The target was a UPF0033 domain-containing protein from Anaerolineaceae.

Target sequence: MSFDSFDAEQDCLGLSCPMVLLKTRSAMKKLEVAQVLKMVTTDPNAVLDVEAWTSGLGHELLGCEQDGDIFTFFIRKNR

Starting nanobody sequence (both chains numbered sequentially): DVQLVESGGGLVNPGGSLRLSCAASGRTSSILLTGWFRQAPGKEREFVVAINVYGSTYDAVSLEGRFTISRDNAKNTVYLQINSLRPEDTAVYYCASSKRWRIDLVSRPSSYEYWGQGTLVTVSS

The predicted pose of the binder on its target:
Amino acid sequence: MSFDSFDAEQDCLGLSCPMVLLKTRSAMKKLEVAQVLKMVTTDPNAVLDVEAWTSGLGHELLGCEQDGDIFTFFIRKNR
Amino acid sequence: DVQLVESGGGLVNPGGSLRLSCAASGRTSSILLTGWFRQAPGKEREFVVAINVYGSTYDAVSLEGRFTISRDNAKNTVYLQINSLRPEDTAVYYCASSKRWRIDLVSRPSSYEYWGQGTLVTVSS
Repeated sequence: MSFDSFDAEQDCLGLSCPMVLLKTRSAMKKLEVAQVLKMVTTDPNAVLDVEAWTSGLGHELLGCEQDGDIFTFFIRKNR
Repeated sequence: DVQLVESGGGLVNPGGSLRLSCAASGRTSSILLTGWFRQAPGKEREFVVAINVYGSTYDAVSLEGRFTISRDNAKNTVYLQINSLRPEDTAVYYCASSKRWRIDLVSRPSSYEYWGQGTLVTVSS
């Protein structure tokens, strides 16, 4: 599996919380169980919030990366 | 970018314990994953343990939980606690870090962009 393996993408560039999490939740609702969402954001607070938020919804954060101001998250739908 | 310096290696008796340190400097806020690898003479580099930015840890099952990773964010330092040392643990231990992590790729050396120089651990009878 590569670092870039995913089934859907959600663009959250330029947004701040809570909008980042709201759009991510909406995108996750469209997935089937075991599918992976790639979400991209420029909000540095997302690094602190995304792991806790995904765990709280019963999903799994599979990975993340940082390239300058851009943060990318890979989230697997577990239920 | 990121510089990593390992320390704490040395000669220890079997059954002993040792704590290795990995001090990071440079753009340390970009580190999302830190791992420990080791290389014994004549062998391939082997994954030992890693810790991601959220504090989740990943360890090699074959090492039977004798290796514990921890992090002190105030010091930009990651530690490797090695317990119940055995002669087969003799190796050069390397610290590595990455600006990315993915749960199923944390054990791959290719997942890490920055590497320390290594610190030698020798276990003798």

All structures and binding changes described here are computational predictions, not experimental observations.

Trial 1 combined Ser29→Asn in CDR1 with Lys99→Arg and Arg100→Lys in CDR3, and gave a predicted loss relative to the starting design. Position 29 still only grazed target Gln66, and position 99 kept its backbone hydrogen bonding with that residue. Arg100 had rested against target Phe3 and Glu65, whereas lysine reached only Glu65, and binder Arg102 lost its hydrogen bond to the target Ser5 backbone. Arginine's flat guanidinium group may suit an aromatic neighbour better than lysine's amine, although the substitutions were not separated. The starting design was retained.

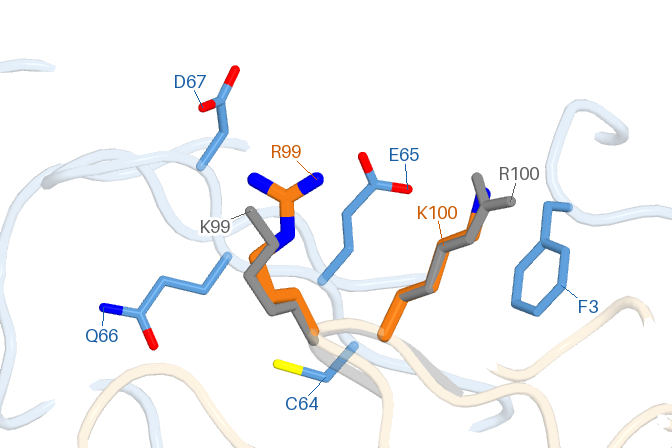
Lys99→Arg and Arg100→Lys near target Phe3, Glu65 and Gln66, with old side chains in gray, new ones in orange and target residues in blue. Each close-up shows one of several predicted models, with close polar atoms joined by dashes; only those that persist from model to model count as bonds in the text.

Trial 2 tested Arg100→Tyr alone, and the modelled interaction became much weaker. The variant could not be placed reliably on the target, so its contacts were unknown. Tyrosine is uncharged and less flexible than arginine, and presumably could not serve both the ring of target Phe3 and the carboxylate of Glu65. Arg100 was kept.

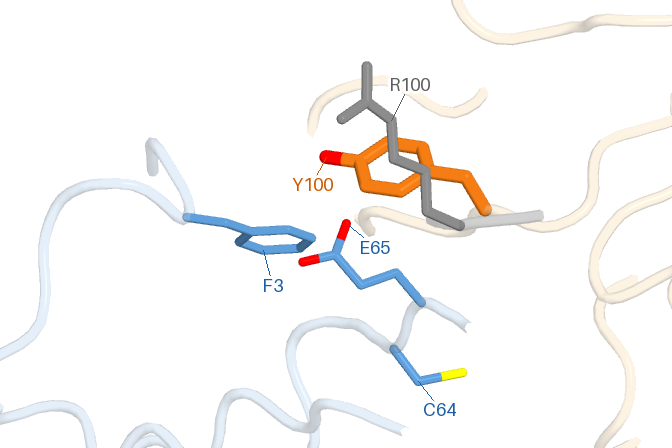
Arg100→Tyr with target Phe3, Cys64 and Glu65.

In trial 3, Arg102→Leu in CDR3 produced a predicted gain. Arginine had lain against target Phe3 and Ser5 and hydrogen-bonded to their backbones. Leucine gave up those bonds and settled among target Met1, Ser2, Phe3 and Phe74, a largely nonpolar patch where burying a hydrocarbon side chain was probably more favorable than accommodating a charge. Elsewhere, binder Arg100 formed a salt bridge with target Glu65 and binder Tyr54 reached target Val50, while binder Leu105 lost contact with target Phe3. This variant became the best design so far.

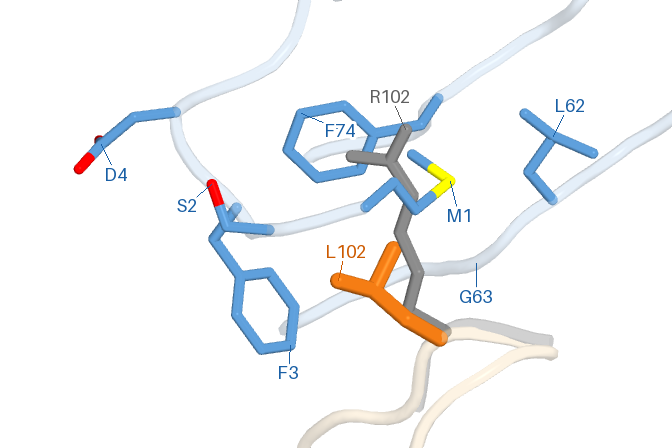
Arg102→Leu with target Met1, Ser2, Phe3 and Phe74.

Trial 4 introduced Ser29→Pro, Ser30→Arg and Leu102→Asn, which together were predicted to be very harmful. The CDR1 serines had both brushed target Gln66; Pro29 made no consistent contact, and Arg30 leaned on target Phe71. Of leucine's partners on the target, Asn102 kept only Phe3, and binder Tyr54 drew away from target Val50. A polar amide in the nonpolar patch was a plausible cause, but the CDR1 changes could also have contributed. None was carried forward.

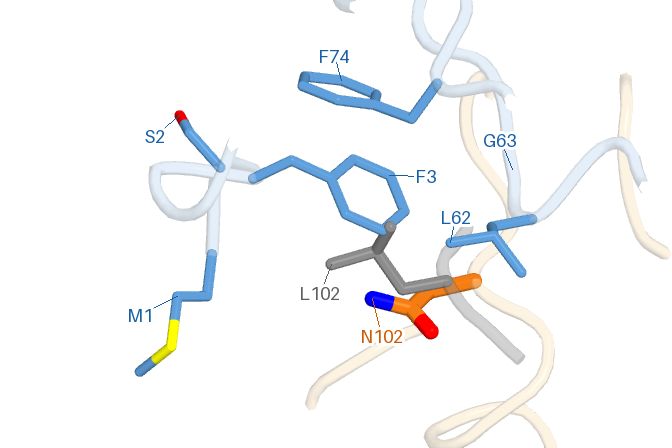
Leu102→Asn beside target Met1, Ser2, Phe3 and Phe74.

With Leu102→Gln as the only substitution, trial 5 gave a large predicted loss. Glutamine, like asparagine, touched target Phe3 but not Met1, Ser2 or Phe74. Binder Arg100 also lost target Phe3, and binder Tyr54 lost target Val50. The result supported the inference that this patch accommodated an amide poorly, and Leu102 stayed.

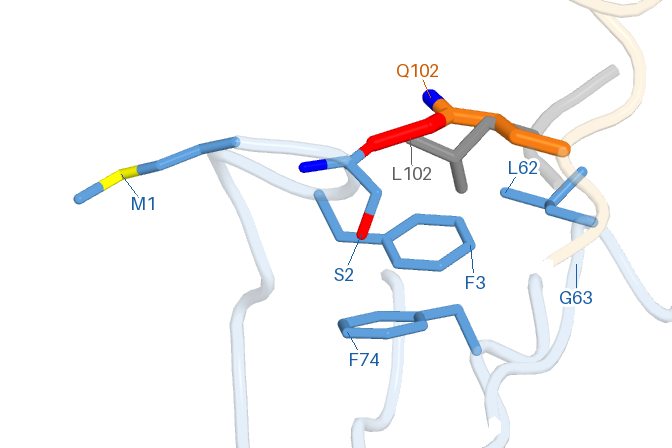
Leu102→Gln and the surrounding target residues Met1, Ser2, Phe3 and Phe74.

Trial 6 made the CDR3 substitutions Lys99→Arg, Trp101→Ser and Asp104→Ile, and the modelled interaction weakened sharply. No dependable binding arrangement emerged. In the best design so far, Trp101 had covered the target strand from Leu61 to Cys64 and made backbone hydrogen bonds with Cys64, while Asp104 had hydrogen-bonded to the target Met1 backbone. Serine would cover little of that strand, and isoleucine has no side-chain group for hydrogen bonding, but the share of each substitution could not be determined. The variant was dropped.

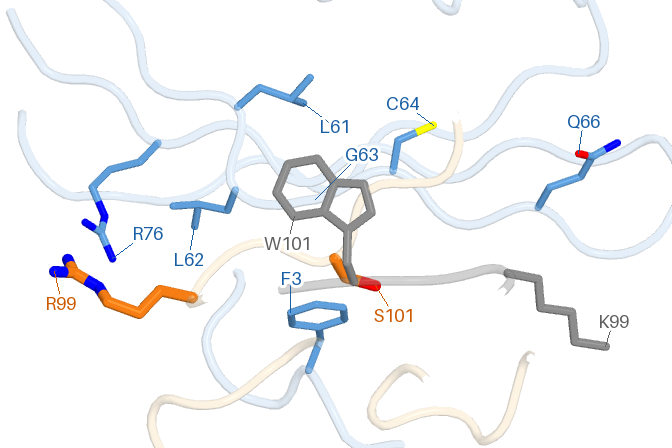
Trp101→Ser and Lys99→Arg with target Leu61, Leu62, Gly63, Cys64 and Gln66.

Ile103→Pro, in trial 7, was predicted to be severely harmful. Ile103 in CDR3 had sat against target Leu62 and paired with it backbone to backbone, whereas the proline variant had no trustworthy position on the target. Proline lacks an amide hydrogen and restricts backbone geometry, so it probably disrupted the pairing between CDR3 and the target strand. It was not adopted.

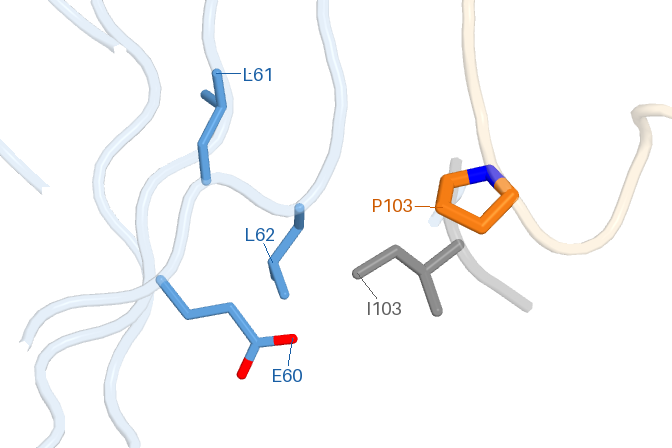
Ile103→Pro next to target Glu60, Leu61 and Leu62.

In trial 8, Leu102→Ile made the modelled interaction far weaker. Isoleucine retained target Phe3 but lost Met1, Ser2 and Phe74, and binder Tyr54 again lost target Val50. Because the isomers have the same size and similar hydrophobicity, shape evidently mattered as well: branching next to the backbone may have kept isoleucine from fitting the patch. Leucine was retained.

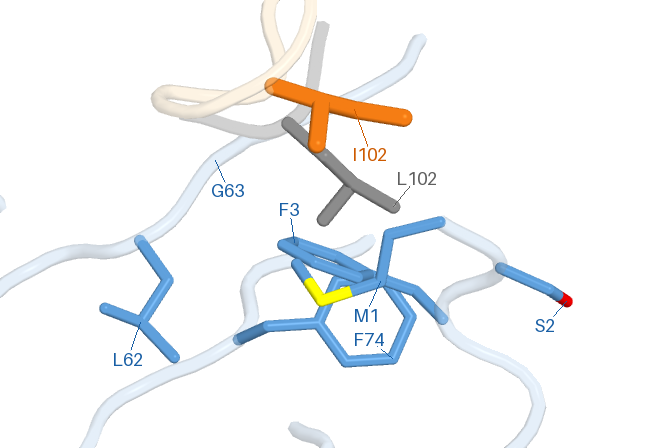
Leu102→Ile among target Met1, Ser2, Phe3 and Phe74.

Trial 9 brought together Ser30→Thr, Lys99→Arg and Ile103→Lys, and the modelled interaction became stronger. Positions 30 and 99 engaged target Gln66 as before. Lys103 preserved isoleucine's backbone pairing and side-chain contact with target Leu62, and extended to form a salt bridge with target Glu60. Lysine suits such a site because its hydrocarbon stem can lie along a leucine while its charged tip meets a carboxylate. That was the likeliest source of the gain, though it was not isolated. Binder Tyr54 lost target Val50 here too, suggesting that this contact was dispensable. All three substitutions entered the best design so far.

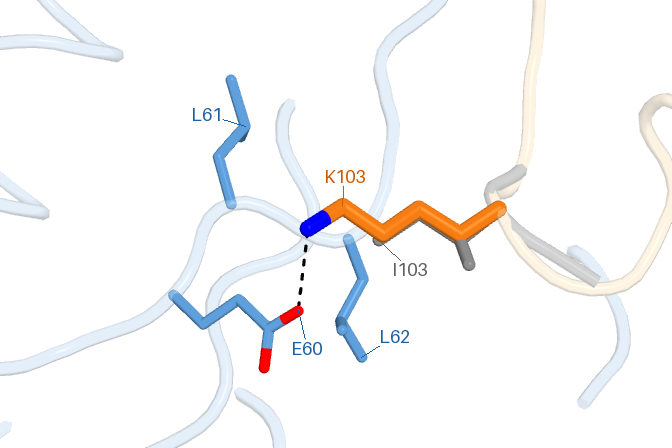
Ile103→Lys with target Glu60, Leu61 and Leu62.

A large predicted loss followed in trial 10 from Thr30→Ser, Arg99→His and Lys103→Leu. Ser30 and His99 kept the existing contacts with target Gln66. Leu103 maintained the interactions with target Leu62 but no longer reached Glu60. Binder Leu32 gained contact with target Gln66, and binder Ser56 hydrogen-bonded to target Glu51, without offsetting the loss. The outcome was consistent with a useful salt bridge at position 103, although replacing Arg99 may also have mattered. The set was discarded.

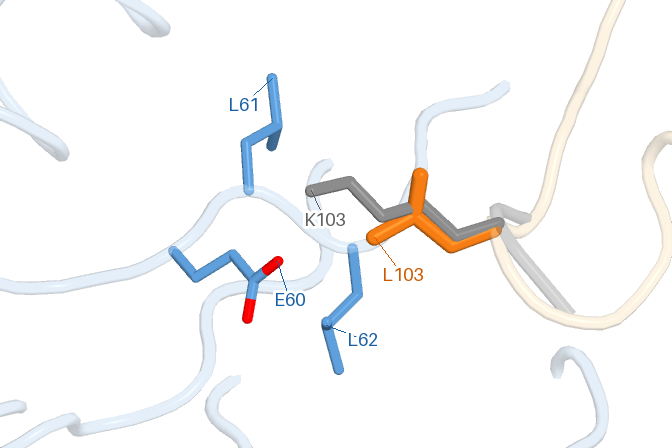
Lys103→Leu alongside target Glu60, Leu61 and Leu62.

Trial 11 tested Val53→Asn in CDR2, which was predicted to be helpful. Valine had rested on target Val47, whereas asparagine made only glancing contact with target Cys64, and neighbouring binder Tyr54 also ceased to lie against Val47. These contacts did not explain the gain. Asn53 was carried into the best design so far.

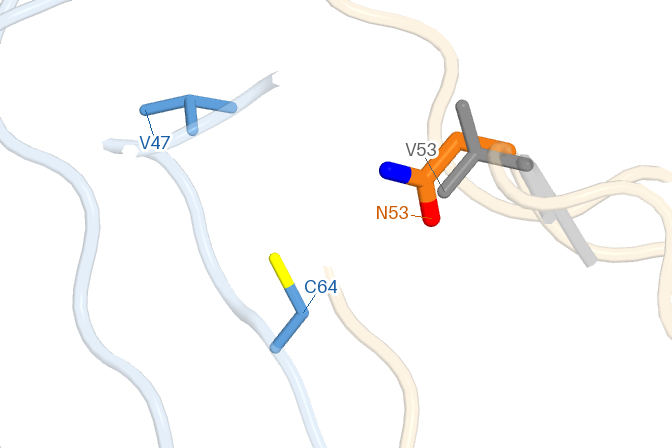
Val53→Asn with target Val47 and Cys64.

In trial 12, the CDR2 substitution Tyr54→Leu weakened the modelled interaction. Tyrosine had hydrogen-bonded to the backbone of target Val47 and touched Glu51 and Leu61, bridging a target helix and the nearby strand. Leucine kept only Glu51, and binder Leu102 lost target Phe74. A shorter side chain without a hydroxyl apparently could not make the same bridge, so Tyr54 remained.

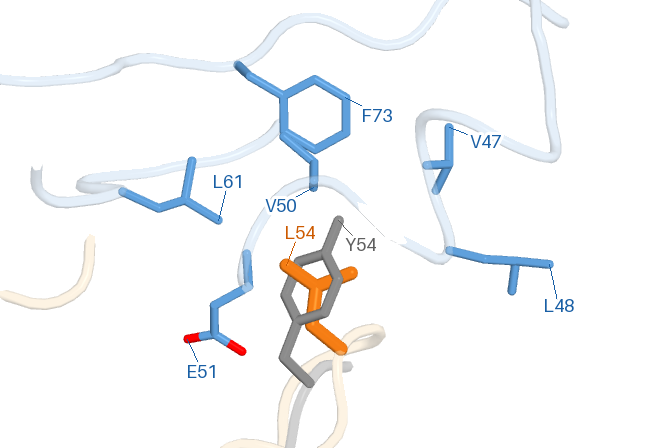
Tyr54→Leu with target Val47, Glu51 and Leu61.

Thr30→Asp, in trial 13, was predicted to be harmless but no improvement. Both residues merely skimmed target Gln66, suggesting that this CDR1 position was too peripheral for the added charge to matter. Thr30 was kept.

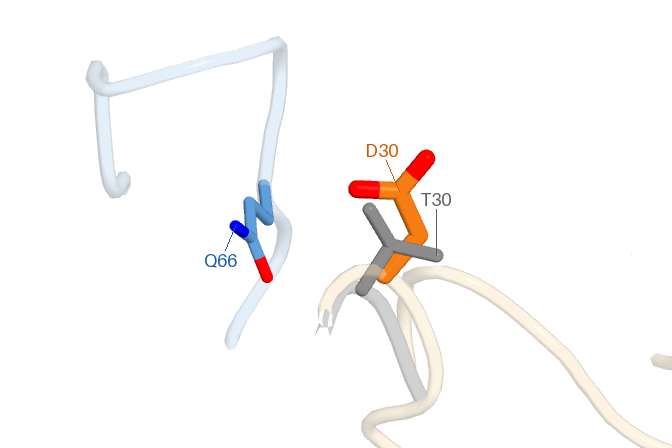
Thr30→Asp near target Gln66.

Trial 14 made the single substitution Trp101→Met, for a large predicted loss. The variant could not be positioned with confidence. Methionine is nonpolar but narrow and flexible, and probably could not replace the broad indole ring over target Leu61 to Cys64, where Gly63 leaves room for a flat group to approach the backbone. Unlike trial 6, this isolated the importance of Trp101, which was retained.

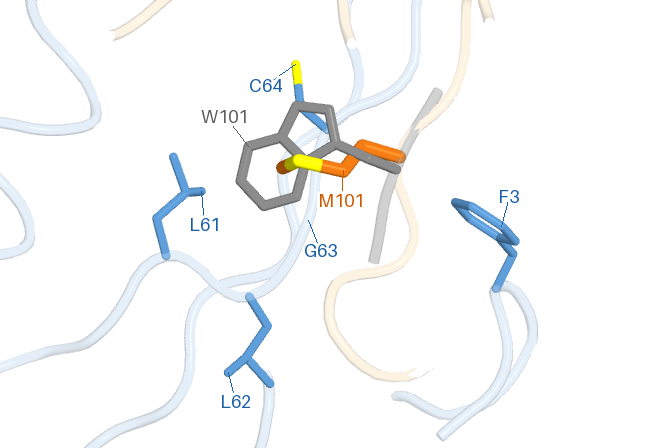
Trp101→Met, overlaid on the earlier design's pose, with target Phe3, Leu61, Leu62, Gly63 and Cys64.

In trial 15, Leu105→Met in CDR3 left predicted binding essentially unchanged. Either side chain made only marginal contact with target Met1, as expected at the rim of an interface. Binder Leu102 lost target Phe74 without an evident penalty, so that contact alone was unlikely to account for leucine's advantage. The substitution was not kept.

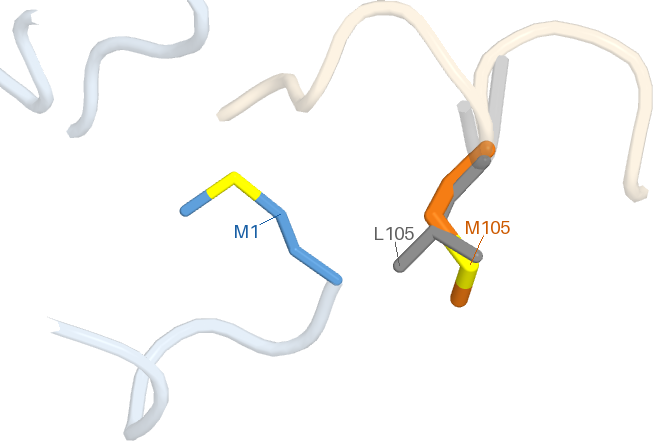
Leu105→Met near target Met1.

Trial 16 tested Tyr54→Trp and returned a predicted loss. Tryptophan hydrogen-bonded to the backbones of target Val47 and Leu48 and touched Val50, Glu51, Cys64 and Phe73, but lacked tyrosine's contact with Leu61. Binder Asn52 and Ser56 also gained hydrogen bonds to target Glu51. The richer contacts did not account for the outcome; the larger ring may have fitted only at some cost in strain. Tyrosine stayed.

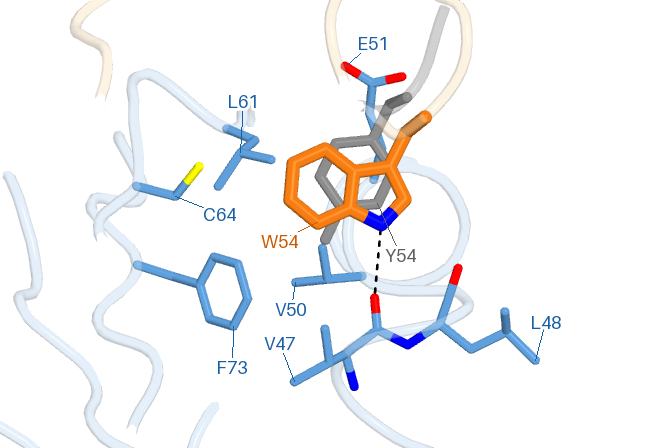
Tyr54→Trp with target Val47, Leu48, Val50, Glu51, Leu61, Cys64 and Phe73.

With Tyr54→Arg in trial 17, the modelled interaction became much weaker. Arginine formed a salt bridge with target Glu51 but lost the hydrogen bond to Val47 and the contact with Leu61. An ion pair, which must compete with water, apparently could not compensate for tyrosine's fit between helix and strand. The variant was set aside.

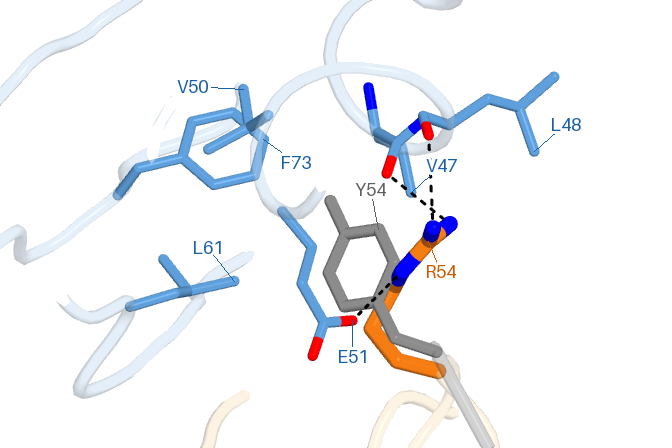
Tyr54→Arg beside target Val47, Glu51 and Leu61.

Trial 18 combined Ser29→Asn, Leu32→Lys and Tyr54→Ser, and was predicted to be strongly harmful. Position 29 remained at the fringe near target Gln66. Leu32 in CDR1 had nestled against target Cys64, Glu65, Gln66 and Phe71; lysine kept Cys64 and Gln66 and hydrogen-bonded to the latter, but lost Glu65 and Phe71. Ser54 touched only target Glu51. Reduced nonpolar contact at either site could have been responsible, and the best design so far was unchanged.

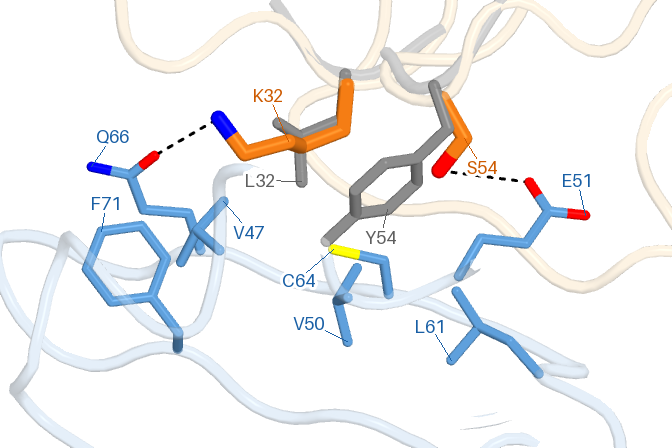
Leu32→Lys and Tyr54→Ser with target Val47, Glu51, Leu61, Cys64, Gln66 and Phe71.

In trial 19, Ser29→Asp, Leu32→Arg and Tyr54→Asn gave a large predicted loss. Asp29, like serine, scarcely met target Gln66. Arg32 behaved as lysine had, hydrogen-bonding to target Gln66 while losing Glu65 and Phe71, and Asn54 retained only target Glu51. Binder Lys103 also stopped resting against target Leu62. The pattern suggested a preference for a nonpolar residue at position 32, although Leu32 was never replaced on its own. These substitutions were not adopted.

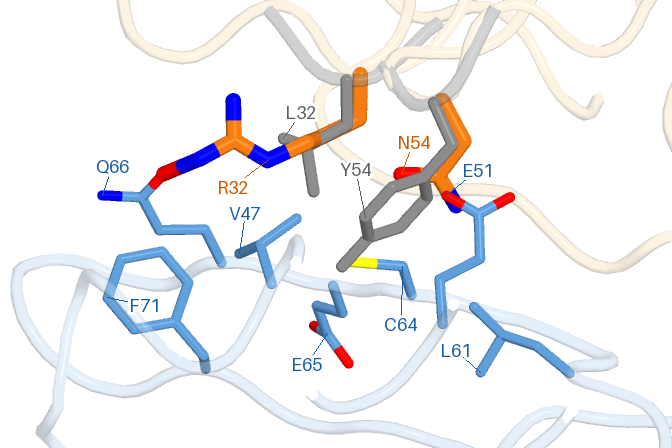
Tyr54→Asn and Leu32→Arg with target Val47, Glu51, Leu61, Cys64, Glu65, Gln66 and Phe71.

The best design overall came from trial 11 and carried Ser30→Thr, Val53→Asn, Lys99→Arg, Arg102→Leu and Ile103→Lys. Its predicted binding was much stronger than that of the starting design, and its interface was modelled with confidence.

Final nanobody sequence: DVQLVESGGGLVNPGGSLRLSCAASGRTSTILLTGWFRQAPGKEREFVVAINNYGSTYDAVSLEGRFTISRDNAKNTVYLQINSLRPEDTAVYYCASSRRWLKDLVSRPSSYEYWGQGTLVTVSS

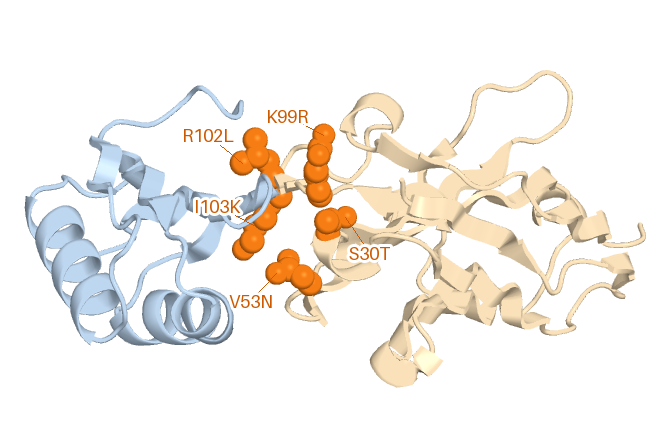
The final complex, with the target in pale blue, the binder in pale orange and side chains that differ from the start as orange spheres.

Overall, the predictions favored a CDR3 that paired its backbone with the target strand, with binder positions 99, 101 and 103 meeting target Gln66, Cys64 and Leu62, respectively. On that framework they favored a broad aromatic Trp101 over target Leu61 to Cys64, the particular nonpolar shape of Leu102 against the target's N-terminal residues, and long basic side chains at positions 100 and 103: arginine for target Phe3 and Glu65, and, less certainly, lysine for target Glu60. Outside CDR3, they favored Tyr54 linking the target Val47 backbone to Leu61, Asn53 for reasons that remained unclear, and probably a nonpolar Leu32 near target Cys64 and Phe71. Peripheral positions 30 and 105 tolerated the single substitutions tried. The predictions argued against proline at the strand-pairing position 103, tyrosine at 100, smaller side chains at 101, amides or isoleucine at 102, and every replacement tried for Tyr54, even those that added hydrogen bonds or a salt bridge.